User: The target is a PIN domain nuclease from Capnocytophaga.

Target sequence: MILITDANIIFSALLKPKSLIAQIIKEEHKFQFFAPDYLLDEFKVHQKRIEEMSPYTQSEFKEEWKLIRSRIKIVDSSEISNEIIDKSFEVVKDIDEWDIYFVALHFKTGHKIWTGDKELIKGLKAKGYNICITTEELKDKLYKKKE

Starting minibinder: MSKKIKKAARDLLIAIMKALNKKVRKMPSDDEKALKEIMKKKERFRKLLRKALKGGNSEETLKEIKKLLKKLQ

Backbone model:
Amino acid sequence: MILITDANIIFSALLKPKSLIAQIIKEEHKFQFFAPDYLLDEFKVHQKRIEEMSPYTQSEFKEEWKLIRSRIKIVDSSEISNEIIDKSFEVVKDIDEWDIYFVALHFKTGHKIWTGDKELIKGLKAKGYNICITTEELKDKLYKKKE
Amino acid sequence: MSKKIKKAARDLLIAIMKALNKKVRKMPSDDEKALKEIMKKKERFRKLLRKALKGGNSEETLKEIKKLLKKLQ
């Protein structure tokens, strides 16, 4: 199962290394993760603050980020067509413009966005896009009874 | 909203993101002052873009965004 991850999912994994989020990213190999290259820029803006809030030393934080980063395939934004960018702008312009590349990657690939951003989820659903998946929904997929 | 205003706002958003990301990529990750200034500029651009998209003085607001973007580049 392939998921598009946002920066807050990664920050949560680094802040709470024993969490389900951290387990899913680092250990659940039935999941594969995509992200736009914008993710790396967003991470760098907050990196020092997240490190300081985390339970890691500087050396441990670097190694944990390296491990998590190795689980994520970065898609270059230049690979996304102008038609997809235009569609994505129409969707996000009255929700959160900075989410344009995450939504664009969904339209390019068909994969759901793994996020806990309730405003984004609600705004997308209001426009007819059920394209997000929450950590709680992923938990259900992990522990779903055999059918 | 006119097709011209929508297209200009889209193009400016993409250009702003590219310009800000280019500066972030050149900064040390521990330069908290410089990265905080990037966040302030990002928020300023977001407010202006939303203002332009809501109408009223859209063309004037887009012109202001273009001017600020040139200073960033």

Advisor: All structures and outcomes here are computed predictions, not experimental measurements.

User: The first trial is p.Met1Leu/p.Lys6Pro/p.Arg10Tyr/p.Arg25Met. The binder's Met1 grazes target Lys93. In helix 1, Lys6 brushes target Phe89, Glu90 and Lys93, Arg10 lies against target Phe89 and pairs with Asp86, and Arg25 forms salt bridges with target Asp37 and Asp41. Do these changes make a better predicted binder?

Advisor: No, a far worse one, with no reliable placement on the target. Proline tends to disrupt helices, and neither tyrosine nor methionine can form a salt bridge, but any of the changes could be responsible.

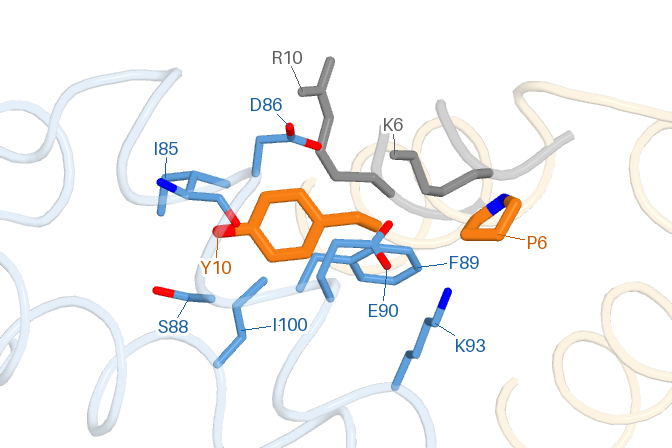
Changes p.Arg10Tyr/p.Lys6Pro laid onto the baseline pose, with old side chains gray, new ones orange and target residues, including Asp86, Phe89 and Glu90, blue. The close-ups each come from a single predicted structure, whose polar contacts are dashed; the text counts only contacts that most of the models share.

User: Assume p.Lys6Ile/p.Arg10Lys/p.Val24Glu/p.Arg25His were introduced. Alongside those same helix 1 contacts, binder Val24 rests on target Asp41, Lys44 and Val45. Is binding predicted to drop?

Advisor: Yes, sharply. Ile6 meets target Phe89 and Lys93, and Lys10 keeps the Asp86 salt bridge, but Glu24 and His25 hardly reach the target. Adding a negative charge near target Asp41 while removing a positive one may loosen this end of the helix.

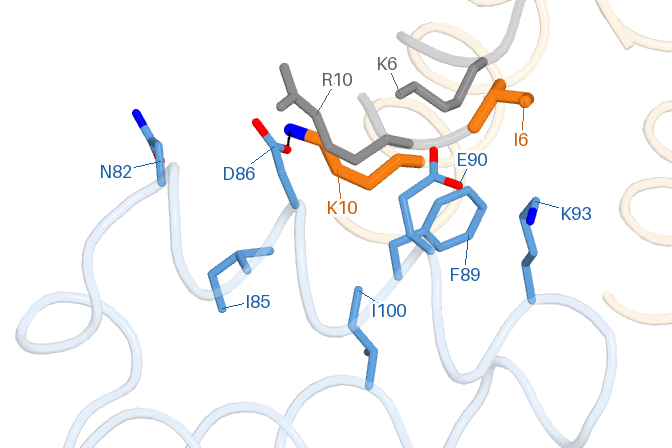
Changes p.Arg10Lys/p.Lys6Ile near target Asp86, Phe89 and Lys93.

User: Binder Ile14, in helix 1, touches target Ile85. In helix 2, Glu32 touches target Lys48, and Arg50 pairs with target Glu97 and hydrogen-bonds to the Ile95 backbone. Would p.Ile14Met/p.Arg25Ala/p.Glu32Arg/p.Arg50Ser be expected to bind better or worse than the baseline?

Advisor: Much worse, with no dependable pose. Alanine and serine give up salt bridges, and Arg32 could repel target Lys48, though these effects cannot be separated.

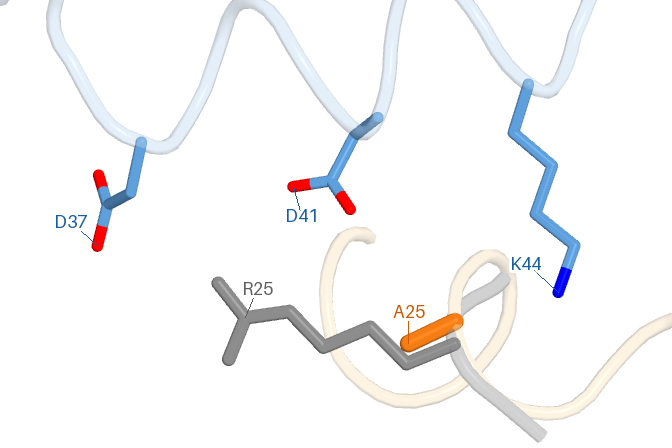
Change p.Arg25Ala beside target Asp37, Asp41 and Lys44.

User: Does p.Arg25Gln alone, replacing the arginine that pairs with target Asp37 and Asp41, improve predicted binding?

Advisor: No, it's about the same, so the baseline stays. Gln25 hydrogen-bonds to target Asp41 and keeps the backbone hydrogen bond to Lys44. A neutral polar group apparently suffices, so losing this charge probably doesn't explain the earlier drops by itself.

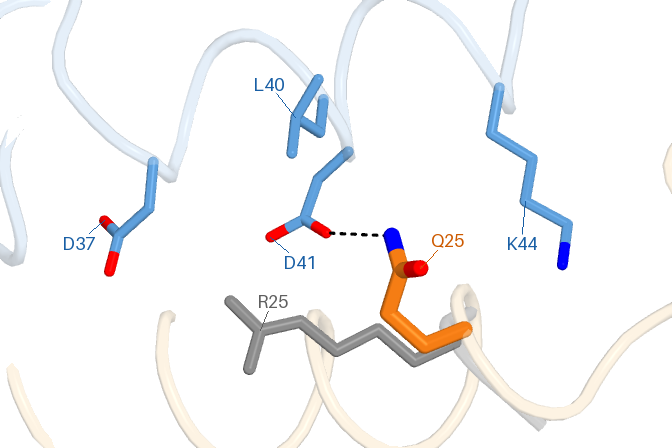
Change p.Arg25Gln beside target Asp37, Asp41 and Lys44.

User: Suppose we make p.Met17Trp/p.Asp30Glu/p.Lys42Arg/p.Leu49Gln. Binder Met17, in helix 1, nestles among target Tyr38, Trp98, Ile100 and Tyr101, while loop residue Asp30 has no lasting contact. In helix 2, Lys42 touches target Trp98 and hydrogen-bonds to Tyr38, and Leu49 skims target Glu97. Does predicted binding fall?

Advisor: Yes, steeply, and the binder finds no convincing position. Tryptophan may be too bulky for the hydrophobic site that flexible methionine fits, although the other changes could contribute.

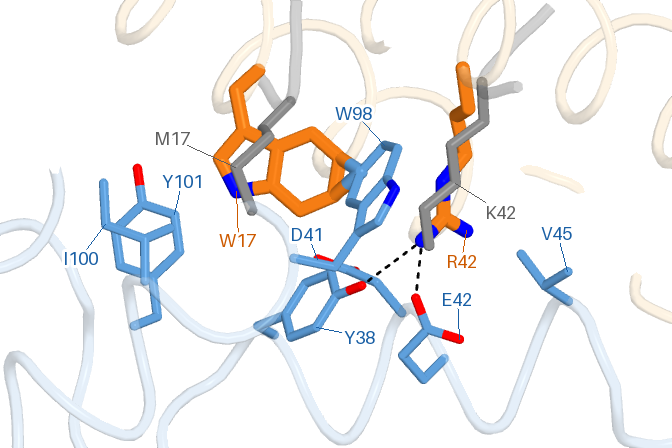
Changes p.Met17Trp/p.Lys42Arg near target Tyr38, Trp98, Ile100 and Tyr101.

User: Would p.Arg50Tyr, replacing the arginine that holds target Glu97 and the Ile95 backbone, be expected to bind better or worse?

Advisor: Better, and it becomes the baseline. Tyr50 itself only grazes target Glu97. However, binder Leu20 and Phe45 now meet target Trp98, and binder Arg46 pairs with target Asp96, while the hydrogen bonds from binder Asn21 and Lys42 disappear. The gain may come from the helices settling around Trp98.

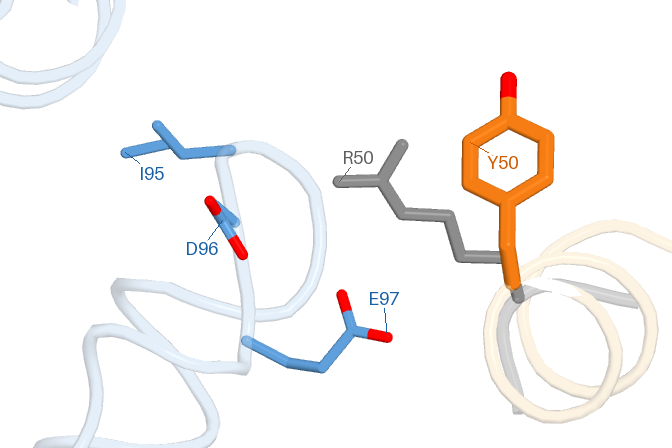
Change p.Arg50Tyr beside target Ile95, Asp96 and Glu97.

User: On that baseline, binder Arg25 still pairs with the target's aspartates, and loop residue Pro28 brushes target Lys44. In helix 2, Arg46 contacts target Asp96 and Trp98, and Leu53 touches target Glu97. Does p.Arg25Lys/p.Pro28Leu/p.Arg46Tyr/p.Leu53Ile make a better predicted binder?

Advisor: No, a much worse one, without a credible pose. Losing proline could relax the loop, and tyrosine might crowd target Trp98, but neither idea is tested separately.

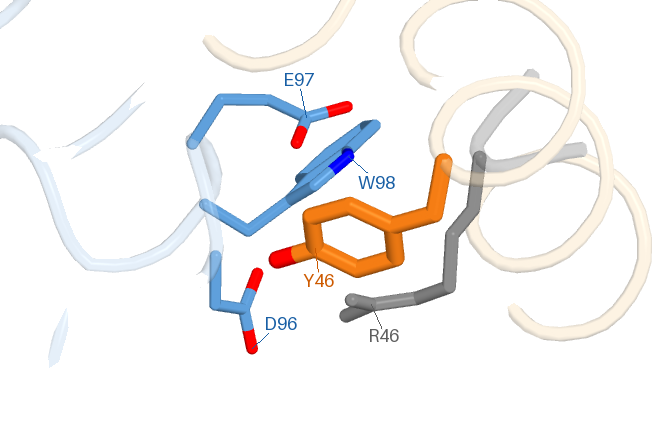
Change p.Arg46Tyr laid onto the baseline pose near target Asp96, Glu97 and Trp98.

User: Assume p.Arg10Lys/p.Met27His/p.Ser29Ala/p.Leu49Met were introduced. Binder Arg10 contacts target Asp86 and Phe89, loop residues Met27 and Ser29 contact target Lys44, and Leu49 now lies against target Glu97. Is binding predicted to drop?

Advisor: No, it's predicted to rise, and all these changes enter the baseline. Lys10 keeps its predecessor's contacts and adds target Ile85. His27 retains the backbone hydrogen bond to target Lys44, though binder Arg25 loses its own. Ala29 shifts to target Gln47, and Met49 stays on Glu97. The fit may be snugger, but no single change earns the credit: Lys10 also appeared in a much poorer variant.

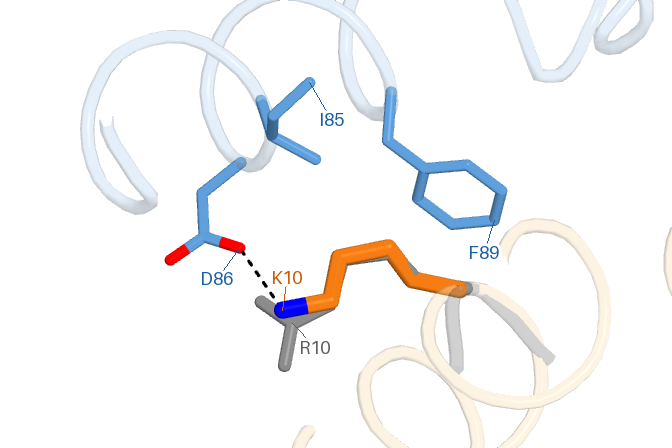
Change p.Arg10Lys beside target Ile85, Asp86 and Phe89.

User: Binder Ile14 now touches target Ile85 and Tyr101, Glu32 target Lys48, Arg46 target Asp96 and Trp98, and Lys54, in helix 2, target Asp94. Would p.Ile14Lys/p.Glu32Tyr/p.Arg46Lys/p.Lys54Leu be expected to bind better or worse?

Advisor: Far worse, with no trustworthy arrangement. Possible causes include putting a charge against hydrophobic Ile85 and removing the charges that complement target Lys48 and Asp94.

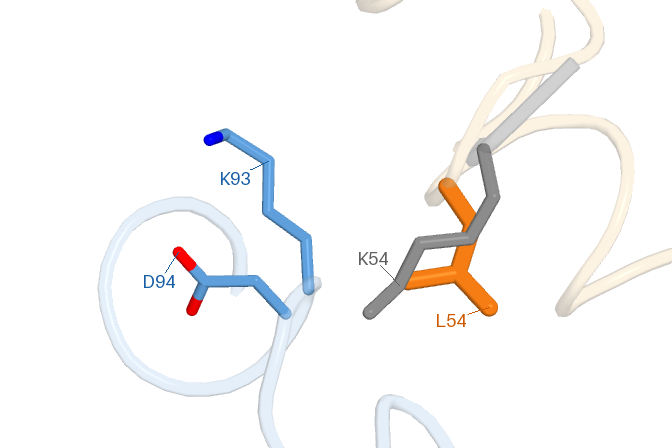
Change p.Lys54Leu laid onto the baseline pose near target Lys93 and Asp94.

User: Binder Met17 sits in its hydrophobic site. Along helix 2, Met39 touches target Val45, Phe45 meets target Trp98, and Tyr50 skims target Glu97. Does p.Met17Phe/p.Met39Gln/p.Phe45Trp/p.Tyr50Phe improve predicted binding?

Advisor: No, it's far worse, and the pose becomes uncertain. As with Trp17, a rigid ring may fit poorly, but a larger Trp45 or a polar Gln39 could also disturb the packing.

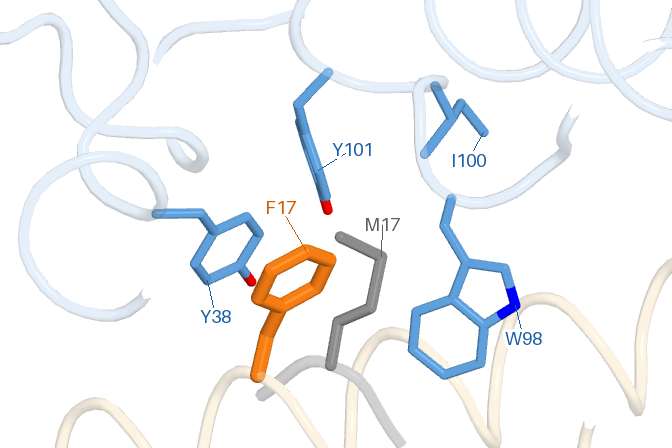
Change p.Met17Phe laid onto the baseline pose among target Tyr38, Trp98, Ile100 and Tyr101.

User: Suppose we make p.Asn21Ile/p.Ala29Trp/p.Glu32Trp/p.Leu53Gln. Binder Asn21, in helix 1, rests on target Tyr38 and Asp41, while Ala29, Glu32 and Leu53 touch target Gln47, Lys48 and Glu97, respectively. Does predicted binding fall?

Advisor: Yes, greatly, and no reliable complex emerges. The tryptophans add considerable bulk against a polar surface, and isoleucine offers target Asp41 no polar partner. Either could matter.

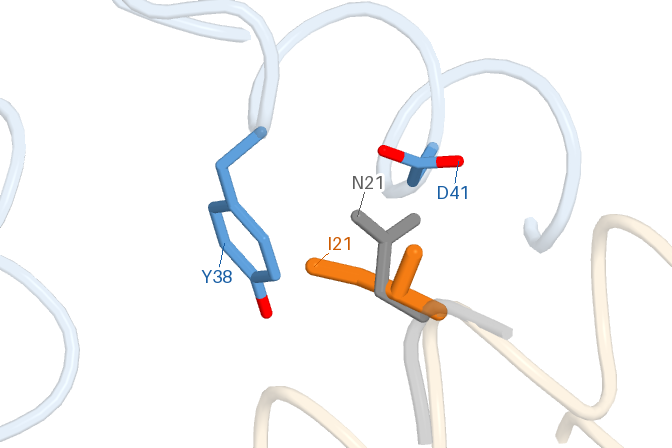
Change p.Asn21Ile beside target Tyr38 and Asp41.

User: Binder Leu35, in helix 2, leans on target Lys44. Would p.Leu35Met be expected to bind better or worse?

Advisor: Much worse, with no well-defined pose. The contacts don't explain so large an effect from so mild a change. Leucine's branched shape may help brace this end of the binder.

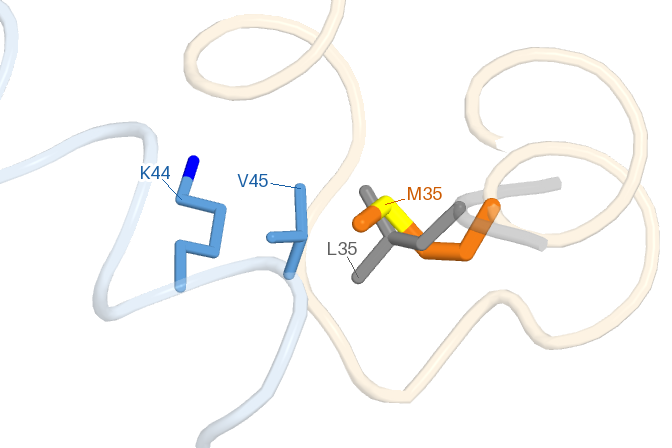
Change p.Leu35Met laid onto the baseline pose near target Lys44 and Val45.

User: Does p.Asn21Gly, removing the side chain that lies against target Tyr38 and Asp41, make a better predicted binder?

Advisor: No, a far worse one. The binder adopts a different pose, in which Gly21 has no persistent target contact. Asparagine may help position helix 1, and glycine may also weaken the helix itself.

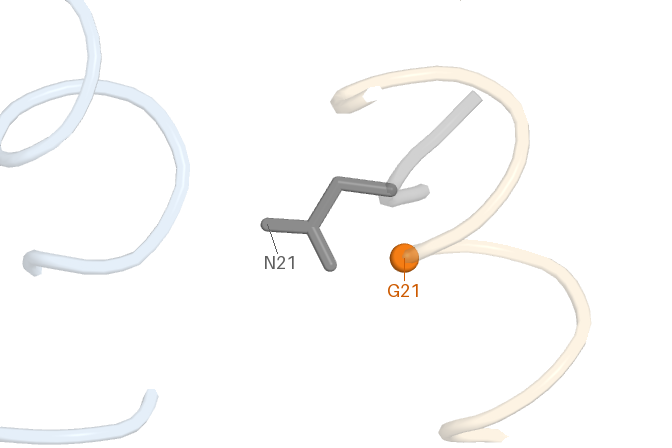
Change p.Asn21Gly, with the old binder laid onto the new pose and no target residue close enough to draw.

User: Assume p.Glu32Ile were introduced. Binder Glu32 touches target Lys48 but also sits near the like-charged target Glu52. Is binding predicted to drop?

Advisor: Yes, heavily, with no dependable placement. Any relief from repulsion seems outweighed by losing an acidic side chain near Lys48. The poor variants carrying arginine, tyrosine or tryptophan here fit that reading, though they had other changes too.

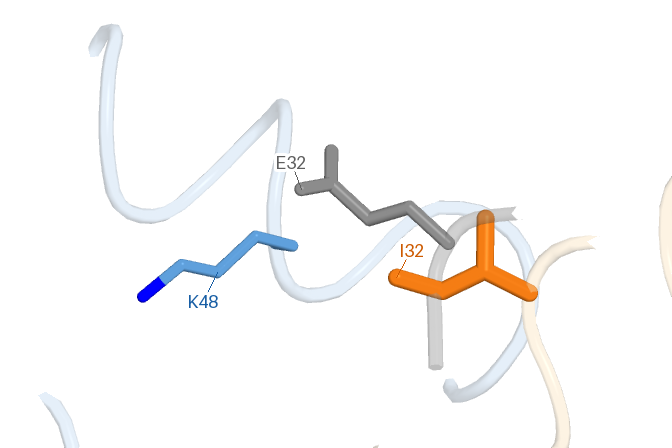
Change p.Glu32Ile laid onto the baseline pose beside target Lys48.

User: Binder Arg46 pairs with target Asp96 and lies against Trp98. Would p.Arg46Gln be expected to bind better or worse?

Advisor: Neither; about the same, so Arg46 stays. Gln46 loses the salt bridge but keeps the Trp98 contact, suggesting that the charge is dispensable. The variants with tyrosine or lysine here may have suffered from side-chain shape or from their other changes.

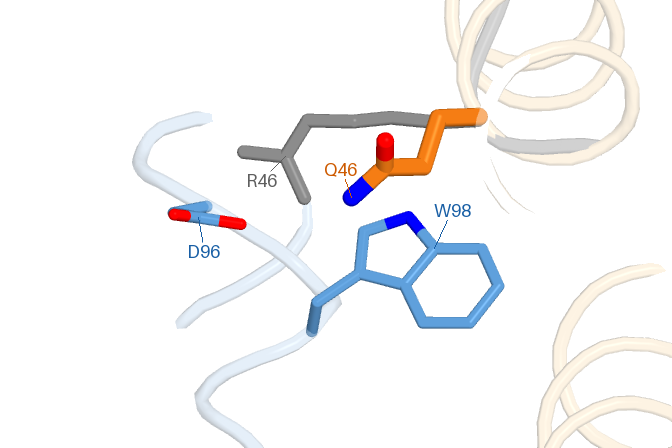
Change p.Arg46Gln beside target Asp96 and Trp98.

User: In the baseline, binder Lys6 forms a salt bridge with target Glu90. Does p.Lys6Asn improve predicted binding?

Advisor: No, it's much worse. Asn6 makes no lasting target contact, and binder Ile14 and Ala29 lose touch with target Tyr101 and Gln47, respectively. Lysine's reach and charge probably help secure the start of helix 1; the proline and isoleucine variants also lacked both.

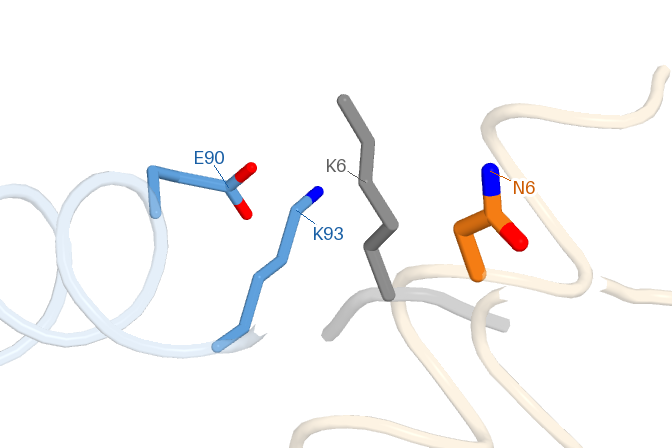
Change p.Lys6Asn near target Glu90 and Lys93.

User: Suppose p.Met17Ala replaces the methionine among target Tyr38, Trp98, Ile100 and Tyr101. Does predicted binding fall?

Advisor: Yes, drastically, leaving no convincing pose. Alanine probably leaves the hydrophobic site unfilled. Together with the less conclusive tryptophan and phenylalanine variants, this suggests a need for a long, flexible, nonpolar side chain.

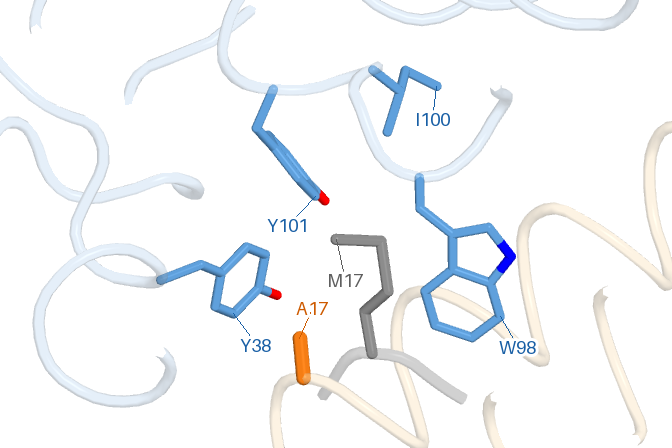
Change p.Met17Ala laid onto the baseline pose among target Tyr38, Trp98, Ile100 and Tyr101.

User: Which design is best overall, and what does this target want?

Advisor: The best carries p.Arg10Lys/p.Met27His/p.Ser29Ala/p.Leu49Met/p.Arg50Tyr. It is predicted to bind far better than the starting design, with a confidently modelled interface.

Its sequence is: MSKKIKKAAKDLLIAIMKALNKKVRKHPADDEKALKEIMKKKERFRKLMYKALKGGNSEETLKEIKKLLKKLQ

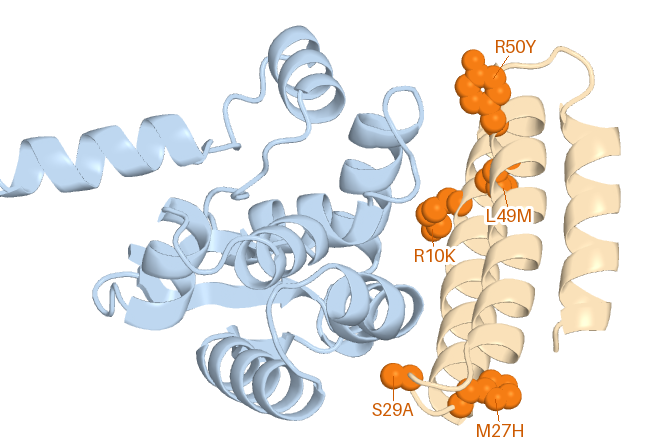
The whole final complex, with the target pale blue, the binder pale orange and side chains that differ from the start as orange spheres.

The predictions favor a hydrophobic center around target Trp98, with binder Met17 filling the neighboring site and Leu13, Ile14, Ile16, Leu20 and Phe45 packing nearby. Around it, they favor positive charge at binder positions 6 and 10, facing target Glu90 and Asp86, along with asparagine at 21, glutamate at 32 near target Lys48, and leucine at 35. Binder positions 25 and 46 accept arginine or glutamine, and tyrosine is preferred to arginine at 50, so not every salt bridge is needed.

The predictions argue against shrinking the binder's Met17, Asn21 or Lys6, making Glu32 hydrophobic, or exchanging Leu35 even for methionine. Large rings at position 17 and proline within helix 1 also look unfavorable, though they appear only alongside other changes.